Redesigning an antibody Fv against ribosomal protein uS10

The target was uS10, a protein of the small ribosomal subunit, from an unclassified Mycoplasma. The site took in a largely basic stretch of beta sheet, a neighboring helix and a proline-rich loop. No assay was run: the structures and all effects on binding were model predictions.

Target sequence: MQKLRIRLKAYDSKVLDESIKKIVEVLQGLEADIRGPIPLPTKIEKYTILRSVHKHKDSREQFERRTHVRLMDIYNPNNNIINKLKSLSLPSSVNIEIKF

Starting Fv: VH: QVQLPESGPRLVKPSETLSLTCSVSGESVNRDDVIWTWIRQHPGKGLEWIGNIYRNGFTNYSPSLKTRLTISIDTSKNQFYLRLNSATAADTAVYYCARTVAKEISEDNYVFLIDVWGQGTTVTVSS VL: DIVMTQSPLSLPVTPGEPASISCRSSQSLLDSDGDNALDWYLQKPGQSPQLLIYLASTRESGVPDRFSGSGSGTYFTLKISRVEAEDVGVYYCMQSIDIELTFGQGTKVEIK

In silico complex, binder last:
């Protein structure tokens, strides 16, 4: 059984889940055999920056960046499904990774 | 902390619909990092995964039950549900609701763990 | 659909002795990074199942050192180096390489 594994990533979980709804609707219209989508762990990256302009003291700001991830599998995809995935129109904030 | 009590009728007649509720307490069912799961255990037999649901309503069903199975979620009540149509004696089991999480073990490598289980509710399908 | 087959299905044990349970999958559970998506659960009498081991060999927090897992691909083993009375119950292997999870039939461990 041939399986295509798709990961979708975004910094905004709402935008991500809206985008995956559109992808699922398109793939269901092509009668794709879908599993998921399911959530994968949110990647949290923390970093500190130093502010360069305080007269007698250092100041520090801490930021975090959250990357949300969703997983979806497609079984026995045909060429129409593969071509559609390659041509998807997604918001620029959504990254799609495909493993064959 | 997190508890997943199951509730619903304990006796179901053959051909009727088996319906169960999982009432999630201690956290929101609307989390974007978990998947809500139904599992059953037949008398004197093992565990069987039934299916799951993500907060946005997307479901995955066991192939053997798919044609009779509906799982749904109500984020406003903090609950998710199991409906199994056309019940038979083979559906007699202890039913568990559960929480499934993915754990990242290395970059882009994950396992799926069932880390919280309900206490289970016995459903008997009998005339 | 990935079929999980456990052996033995019943395992009477003597306290203080070792025990071994095997699990075989119909497809490889080895992912592209070389990790095995095989987990072990224990259901003690009157309790819900609990996770013991994940990734074939990693013990869950709070699980005693006497439990160990090994194996790769399609064949896996859970070992208890010295069985204690509290280890009785039903042990299940589970594959988690697919979104559609499947369990083995269970191995009932009991004191003889």
């Amino acid at each position: 059984m041939q399986k295509l594994r798709i990961r979708l990533k975004a910094y905004d979980s709402k935008v991500l889940d809206e985008s995956i709804k559109k992808i699922v609707e398109v793939l269901q219209g092509l009668e794709a055999d879908i599993r998921g989508p399911i959530p994968l762990p949110t990647k949290i990256e923390k970093y500190t920056i130093l502010r360069s302009v305080h007269k007698h003291k250092d100041s520090r700001e801490q930021f975090e960046r959250r990357t949300h991830v969703r997983l979806m599998d497609i079984y026995n995809p045909n060429n129409n499904i593969i071509n559609k995935l390659k041509s998807l129109s997604l918001p620029s904030s959504v990254n799609i990774e495909i493993k064959f | 902390q997190v508890q997943l009590p199951e509730s619903g009728p304990r006796l179901v007649k053959p051909s009727e619909t088996l319906s169960l509720t999982c009432s999630v307490s201690g956290e929101s069912v609307n989390r974007d990092d978990v998947i809500w799961t139904w599992i059953r255990q037949h008398p004197g037999k093992g565990l069987e995964w039934i299916g799951n649901i993500y907060r946005n309503g997307f479901t995955n069903y066991s192939p053997s039950l798919k044609t009779r199975l509906t799982i749904s979620i109500d984020t406003s009540k903090n609950q998710f549900y199991l409906r199994l149509n056309s019940a038979t004696a083979a559906d007699t089991a202890v039913y568990y609701c559960a929480r499934t999480v993915a754990k990242e073990i290395s970059e882009d490598n994950y396992v799926f763990l069932i880390d919280v289980w309900g206490q289970g509710t016995t459903v008997t399908v009998s005339s | 659909d990935i079929v999980m087959t456990q052996s033995p299905l019943s395992l009477p044990v003597t306290p203080g002795e070792p025990a071994s349970i095997s699990c075989r999958s119909s497809q490889s559970l080895l992912d592209s990074d070389g990790d095995n998506a095989l987990d072990w659960y224990l259901q003690k009498p009157g309790q819900s199942p609990q996770l013991l081991i994940y990734l074939a060999s990693t013990r869950e927090s709070g699980v005693p050192d006497r439990f160990s897992g090994s194996g790769s691909g399609t064949y896996f083993t859970l070992k208890i180096s010295r069985v204690e009375a509290e280890d009785v119950g039903v042990y299940y292997c589970m594959q988690s390489i697919d979104i559609e999870l499947t369990f083995g039939q269970g191995t009932k461990v009991e004191i003889k």

Numbering runs sequentially along each chain, rather than by an antibody scheme. Binder residues are marked heavy-chain or light-chain, and unmarked residues are the target's. At the outset, CDR-H2 lay between helix residues Asp17 and Lys21 and the Gly36 to Thr42 loop, CDR-H3 reached across that loop to Arg7, and CDR-L3 met Lys3 and Arg35. A script made each step's substitutions on the incumbent, the best design so far.

Step 1 made heavy-chain Tyr110Phe and light-chain Asp98Glu, and predicted recognition of the target improved. The CDR-H3 tyrosine had rested on Leu40 and Pro41, and phenylalanine also reached Arg7 and Leu71, plausibly fitting better without the hydroxyl. The longer CDR-L3 acid kept its salt bridge to Lys3 and hydrogen bond to Tyr75, and added packing on that ring. Either could have helped, and both were carried forward.

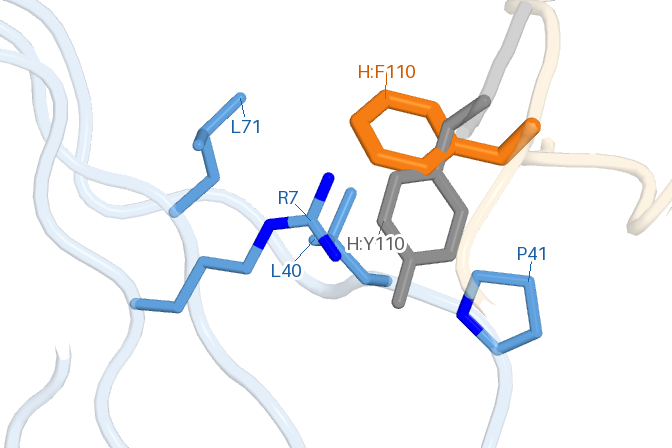
Heavy-chain Tyr110Phe with target Arg7, Leu40, Pro41 and Leu71, the old side chain gray, the new one orange and the target's residues blue. Here and below, any dashes link polar atoms that lie close in one sampled model; the discussion ignores those that don't recur across predictions.

In step 2, adding heavy-chain Val34Met, Asn56Trp and Phe110Tyr was expected to weaken binding. The restored tyrosine lost Arg7 and Pro41, while methionine, like valine, only grazed Pro39. Tryptophan spread over Asp17, Pro37, Pro39 and Arg70, but nearby heavy-chain Tyr54 let go of Asp17, so the bulkier residue may have crowded CDR-H2.

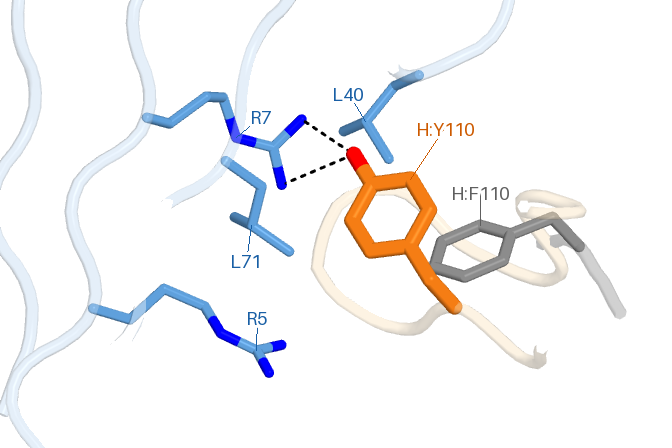
Heavy-chain Phe110Tyr with target Arg5, Arg7, Leu40 and Leu71, the old binder laid onto the new pose.

The step 3 variant, heavy-chain Tyr54Phe with Asn60Lys, was a far worse predicted binder than the incumbent. Phenylalanine could not make the tyrosine's hydrogen bonds to Asp17 and Arg70. Lysine gave up the asparagine's bond to the Gly36 backbone and found no lasting partner. The pose shifted, perhaps because CDR-H2 had lost polar anchors at both positions.

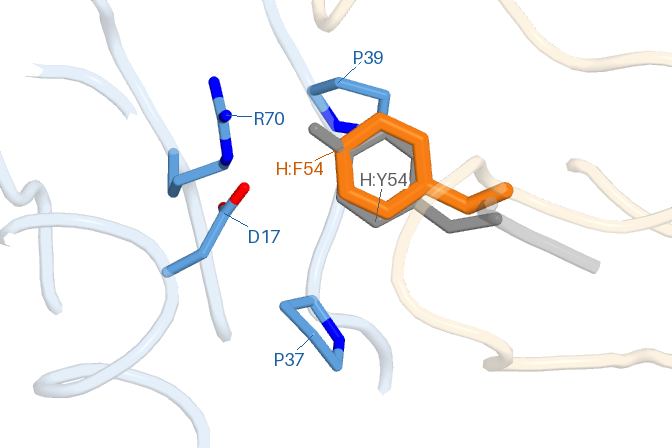
Heavy-chain Tyr54Phe with target Asp17, Pro37, Pro39 and Arg70.

When heavy-chain Asn60Tyr and Ala102Pro were modeled in step 4, the complex was strongly destabilized. Tyrosine traded the Gly36 backbone bond for hydrogen bonding and packing with Arg35. In CDR-H3, proline touched Pro39 instead of Leu40 and Pro41, and its rigid backbone may also have distorted the binder's loop.

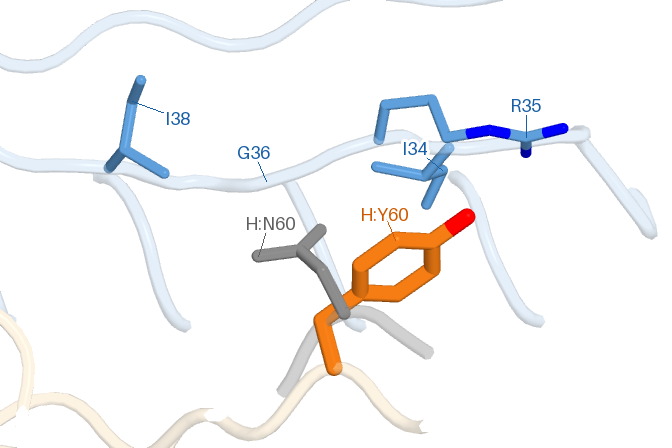
Heavy-chain Asn60Tyr with target Ile34, Arg35, Gly36 and Ile38.

Step 5 paired heavy-chain Asn60Ser with light-chain Ile99Asn, and the computed interaction lost a great deal of strength. Serine bonded to the backbone of Ile34 instead of Gly36. The isoleucine had packed against Arg35, Ile38, Leu71 and Asp73, whereas asparagine hydrogen-bonded to Asp33, Ile34 and Arg35 in a shifted pose. Those polar contacts apparently did not repay the lost packing and register.

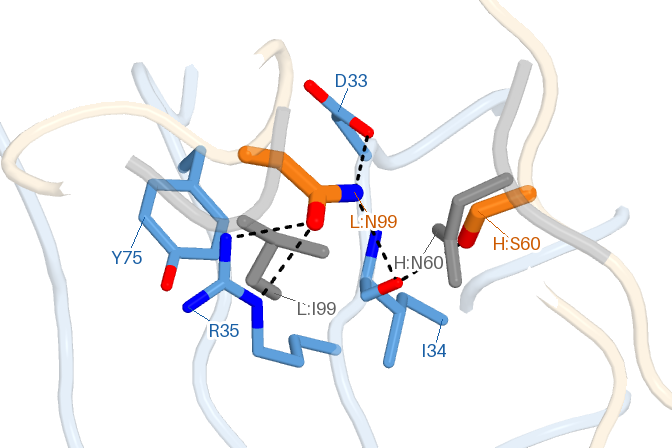
Light-chain Ile99Asn and heavy-chain Asn60Ser with target Asp33, Ile34, Arg35 and Tyr75, the old binder laid onto the new pose.

With heavy-chain Asp32Glu, Asp33Glu and Asn56Thr in step 6, predicted recognition improved. An extra methylene gave both CDR-H1 acids more reach. Heavy-chain Glu32 left Ser13 for a hydrogen bond to His68 and a salt bridge to Arg70. Heavy-chain Glu33, where aspartate had only brushed Pro39, packed on Pro41 and bonded to the side chain and backbone of Thr42. Threonine settled against Asp17, although heavy-chain Tyr54 lost its hold there. The three were retained together, their separate shares unknown.

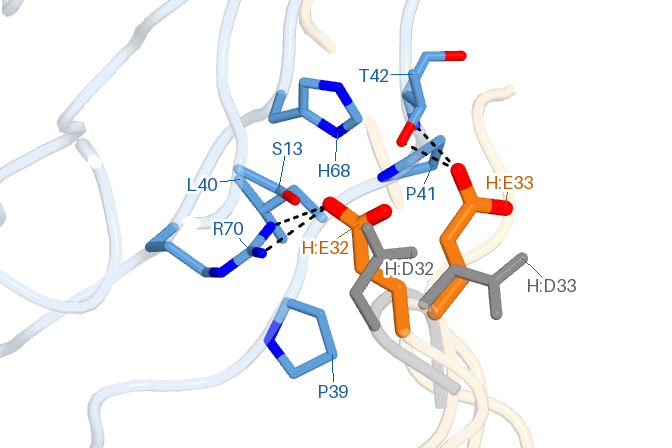
Heavy-chain Asp32Glu and Asp33Glu with target Ser13, Pro39, Leu40, Pro41, Thr42, His68 and Arg70.

Adding heavy-chain Tyr54Gln and Arg55Lys in step 7 made predicted binding weaker. Glutamine bonded to the Pro37 backbone but gave up the ring's contacts with Pro39 and Arg70. Lysine, despite its matching charge, failed to keep the arginine's salt bridge to Asp17, possibly for want of the longer, broader guanidinium side chain.

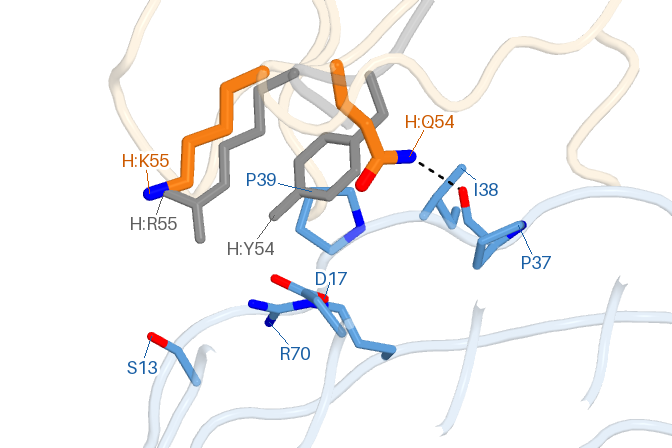
Heavy-chain Tyr54Gln and Arg55Lys with target Ser13, Asp17, Pro37, Ile38, Pro39 and Arg70.

Step 8 combined heavy-chain Ile35Trp and Tyr54Phe with light-chain Glu98Gln, giving a worse binder in the model. Tryptophan kept the CDR-H1 packing on Ile38 and Pro39 and added a bond to the Pro37 backbone. However, phenylalanine forfeited the hydrogen bond to Arg70, and neutral glutamine lost the Lys3 salt bridge and Tyr75 bond. These polar losses may have outweighed the gain.

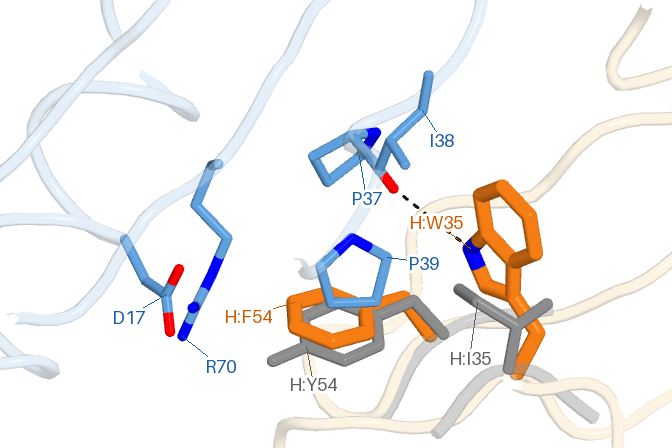
Heavy-chain Tyr54Phe and Ile35Trp with target Asp17, Pro37, Ile38, Pro39 and Arg70.

When step 9 modeled heavy-chain Ile35Met, Asp108Glu and Phe112Tyr, the complex was destabilized. Methionine packed much as isoleucine had, but tyrosine kept Ile38 without Leu71. The CDR-H3 aspartate had bridged to Lys9 and Lys43, and glutamate lost both and sat near the like-charged Glu97. Lengthening this acid seemed to put its charge in a poorer place.

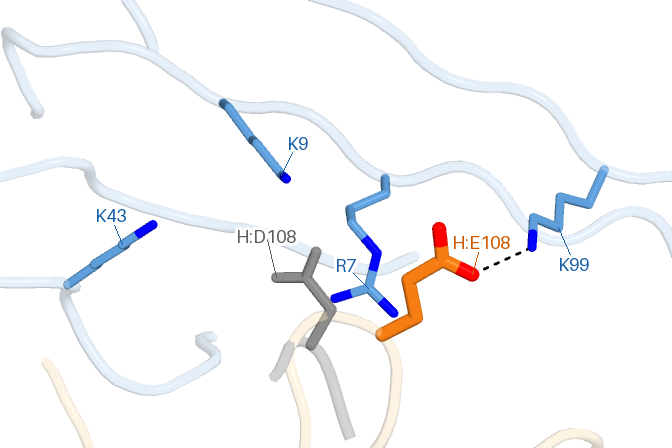
Heavy-chain Asp108Glu with target Arg7, Lys9, Lys43 and Lys99.

With heavy-chain Glu33Thr and Thr56His in step 10, the predicted interaction was far weaker than the incumbent's. Histidine stayed on Asp17 and even added a hydrogen bond. The shorter threonine lost the glutamate's grip on Pro41 and Thr42, which looked the likelier cause, though it was not tested alone.

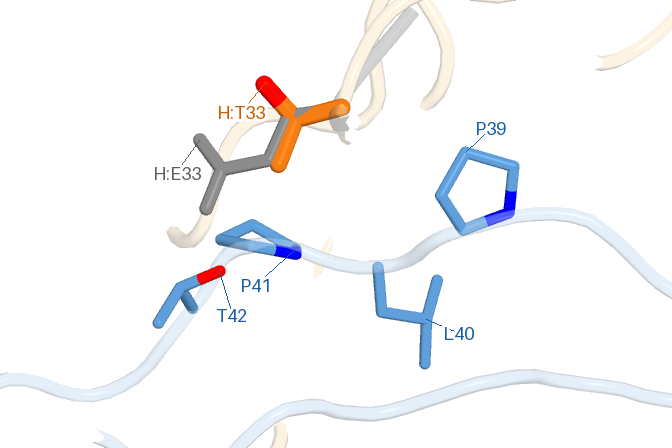
Heavy-chain Glu33Thr with target Pro39, Leu40, Pro41 and Thr42.

Step 11 brought in heavy-chain Tyr54Met, Glu104His and Phe110Asn, and computed recognition continued about unaltered. Methionine lost Arg70 but packed on Ile38 and Pro39, and histidine sat on Pro41 as glutamate had. Asparagine gave up Leu71, kept Leu40 and hydrogen-bonded to Arg7, while heavy-chain Glu107 gained a salt bridge to Lys43. With such compensation neither aromatic ring appeared indispensable, but the incumbent stayed.

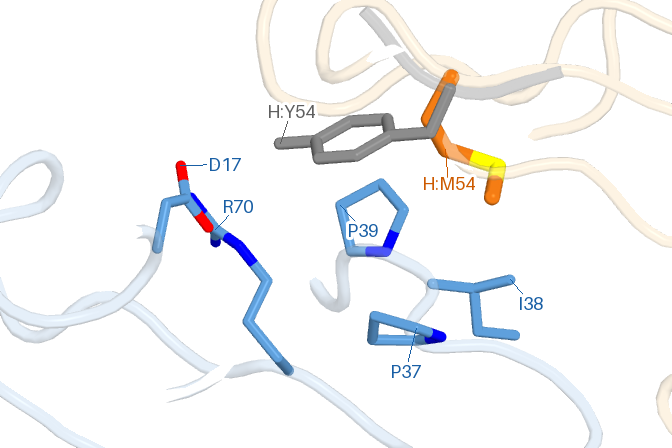
Heavy-chain Tyr54Met with target Asp17, Pro37, Ile38, Pro39 and Arg70.

In step 12, adding heavy-chain Asp108Trp and light-chain Ile99Val was expected to tighten binding. Tryptophan surrendered the bridges to Lys9 and Lys43, moved the backbone hydrogen bond from Arg7 to Arg5, and lay across Arg5, Arg7, Glu97, Ile98 and Lys99. Long charged side chains have aliphatic stems that can cradle an indole, which may explain the gain. Valine kept Arg35 and Ile38 while withdrawing from Asp73. Both entered the incumbent.

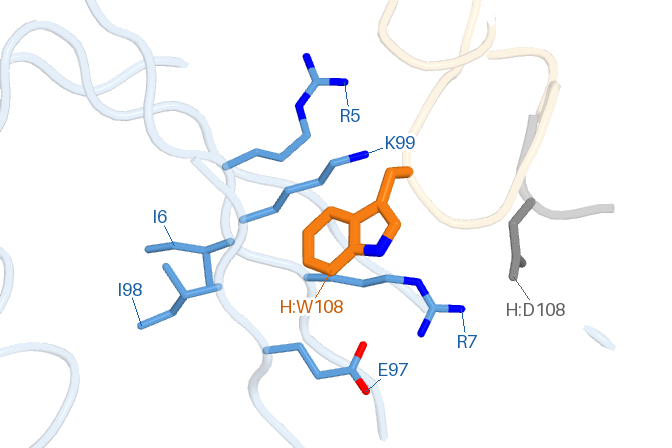
Heavy-chain Asp108Trp with target Arg5, Ile6, Arg7, Glu97, Ile98 and Lys99, the old binder laid onto the new pose.

The step 13 variant, heavy-chain Asn109Ser with light-chain Ile97Val, was predicted to bind about as well as the incumbent. Serine skimmed Arg5 as asparagine had, and valine lost only the isoleucine's faint contact with Lys3 and Arg5. Both positions seemed peripheral, and neither substitution was kept.

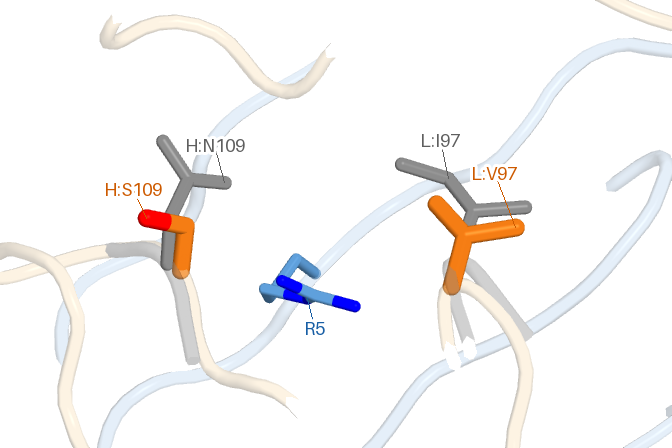
Light-chain Ile97Val and heavy-chain Asn109Ser with target Arg5.

When heavy-chain Phe58Leu and Glu104Met were modeled with light-chain Val99Tyr in step 14, the complex was essentially unaffected. Leucine held Lys21, Val24 and Pro37, missing only Ile20. Methionine kept Leu40 without Pro41, and tyrosine added Gly36 to the valine's contacts. Packing largely survived, suggesting some latitude in shape, and the incumbent stood.

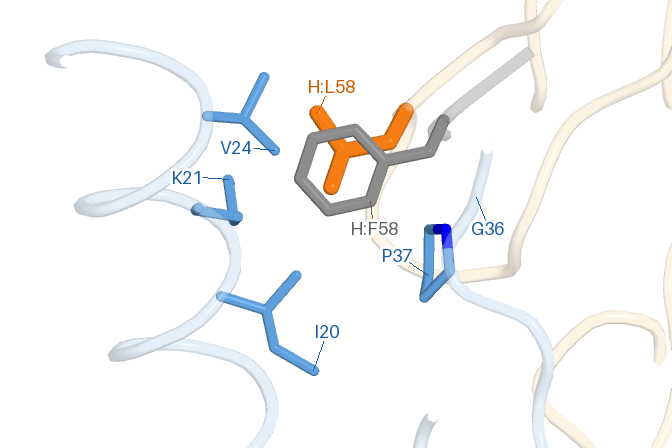
Heavy-chain Phe58Leu with target Ile20, Lys21, Val24, Gly36 and Pro37.

Step 15 tried heavy-chain Glu33Ala and Asn60Tyr, and the modeled interaction lost strength. Alanine could not hydrogen-bond to Thr42. Tyrosine again left Gly36 for Arg35, and light-chain Glu100 lost its salt bridge to that arginine, so the new contact may simply have displaced an existing one.

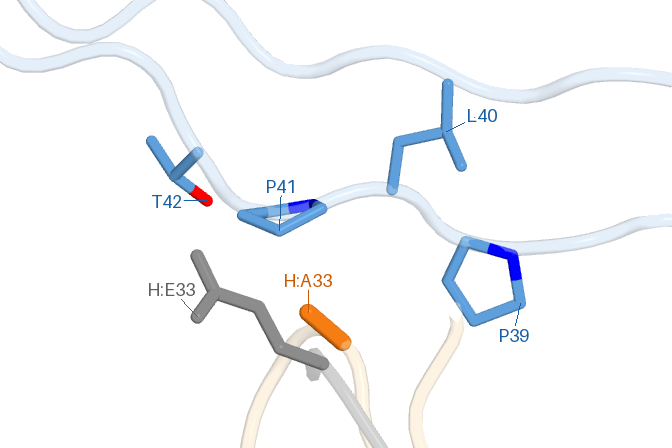
Heavy-chain Glu33Ala with target Pro39, Leu40, Pro41 and Thr42.

With heavy-chain Asn60Glu and Glu107Gln in step 16, predicted recognition deteriorated. Glutamate preserved the Gly36 backbone bond but not the packing there. In CDR-H3, glutamine turned a like-charge approach to Glu97 into a hydrogen bond, at the price of the Arg7 salt bridge. That bridge may have been worth the repulsion, although CDR-H2 also loosened its hold on Asp17, Ile20 and Arg70.

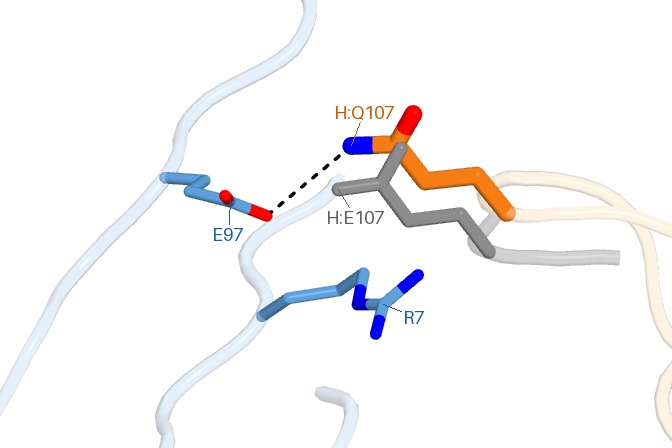
Heavy-chain Glu107Gln with target Arg7 and Glu97.

Adding heavy-chain Tyr54Asp and Trp108Glu in step 17 was predicted to make binding far weaker. Aspartate scarcely reached Pro37 and Pro39 and made no bond to Arg70, and heavy-chain Arg55 lost its bridge to Asp17. Glutamate paired with Lys99 but lay close to Glu97, apparently a poor exchange for the indole's broad packing.

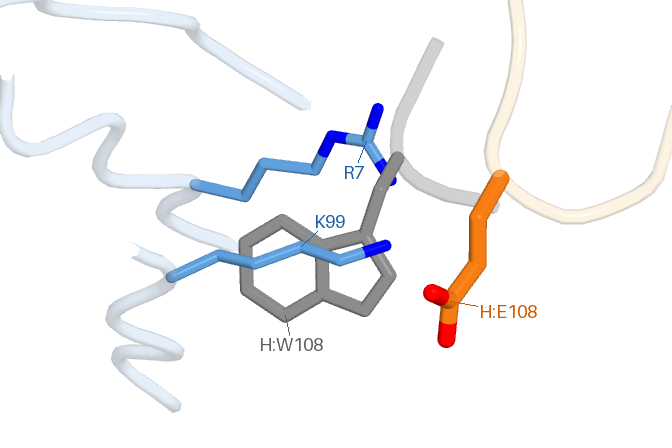
Heavy-chain Trp108Glu with target Arg7 and Lys99, the old binder laid onto the new pose.

The step 18 variant, heavy-chain Trp108Phe with light-chain Val99Asp, was a worse predicted binder than the incumbent. Phenylalanine touched the same residues as tryptophan, so the contacts revealed no cost for the smaller ring. Aspartate lost Ile38 and placed its charge near Asp73, making it the more obvious suspect.

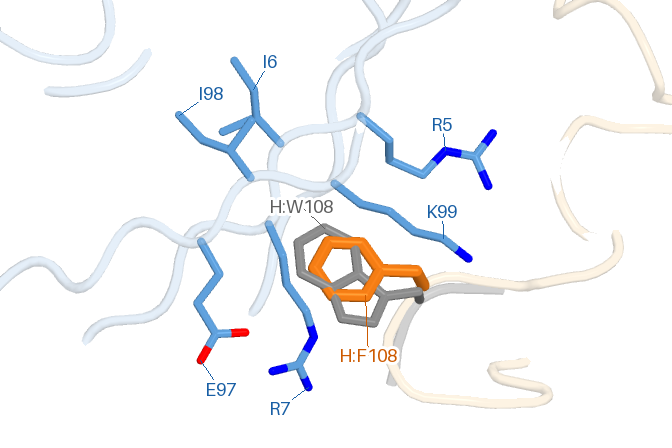
Heavy-chain Trp108Phe with target Arg5, Ile6, Arg7, Glu97, Ile98 and Lys99.

The best design overall came from step 12. It carried heavy-chain Asp32Glu, Asp33Glu, Asn56Thr, Asp108Trp and Tyr110Phe, with light-chain Asp98Glu and Ile99Val. It was predicted to bind far better than the starting Fv, through a confidently modeled interface.

Final Fv: VH: QVQLPESGPRLVKPSETLSLTCSVSGESVNREEVIWTWIRQHPGKGLEWIGNIYRTGFTNYSPSLKTRLTISIDTSKNQFYLRLNSATAADTAVYYCARTVAKEISEWNFVFLIDVWGQGTTVTVSS VL: DIVMTQSPLSLPVTPGEPASISCRSSQSLLDSDGDNALDWYLQKPGQSPQLLIYLASTRESGVPDRFSGSGSGTYFTLKISRVEAEDVGVYYCMQSIEVELTFGQGTKVEIK

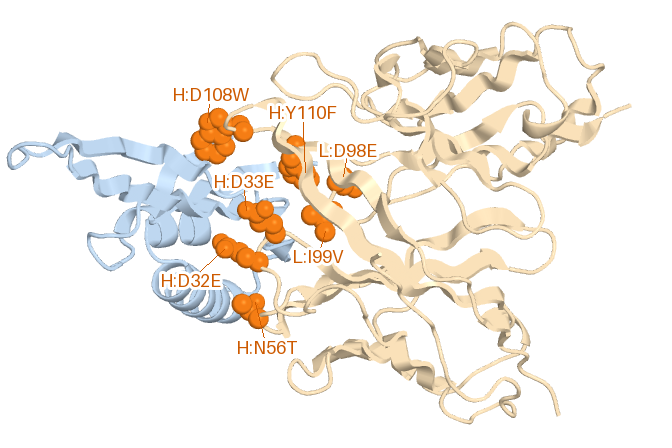
The whole final complex, target pale blue and binder pale orange, with side chains that differ from the start as orange spheres.

Since substitutions always came in groups, the preferences at single positions remained inferences. The predictions favored acids that reached particular partners: heavy-chain Glu32 at His68 and Arg70, heavy-chain Glu33 at Thr42, heavy-chain Glu107 at Arg7 and light-chain Glu100 at Arg35. Basic as the sheet was, they also favored a large aromatic at heavy-chain 108, lying across Arg5, Arg7 and Glu97 to Lys99.

Along the proline-rich loop and helix, the predictions favored side chains able to pack: tyrosine or possibly methionine at heavy-chain 54, phenylalanine or leucine at heavy-chain 58, phenylalanine at heavy-chain 110 and 112, and an uncharged residue covering Ile38 at light-chain 99. They also favored keeping heavy-chain Arg55 on Asp17 and heavy-chain Asn60 on the Gly36 backbone, every replacement of which came in a poorer variant. The things to avoid, by the same predictions, were short side chains at heavy-chain 33, asparagine or aspartate at light-chain 99, glutamate at heavy-chain 108 beside Glu97, and new hydrogen bonds bought by giving up established packing or salt bridges.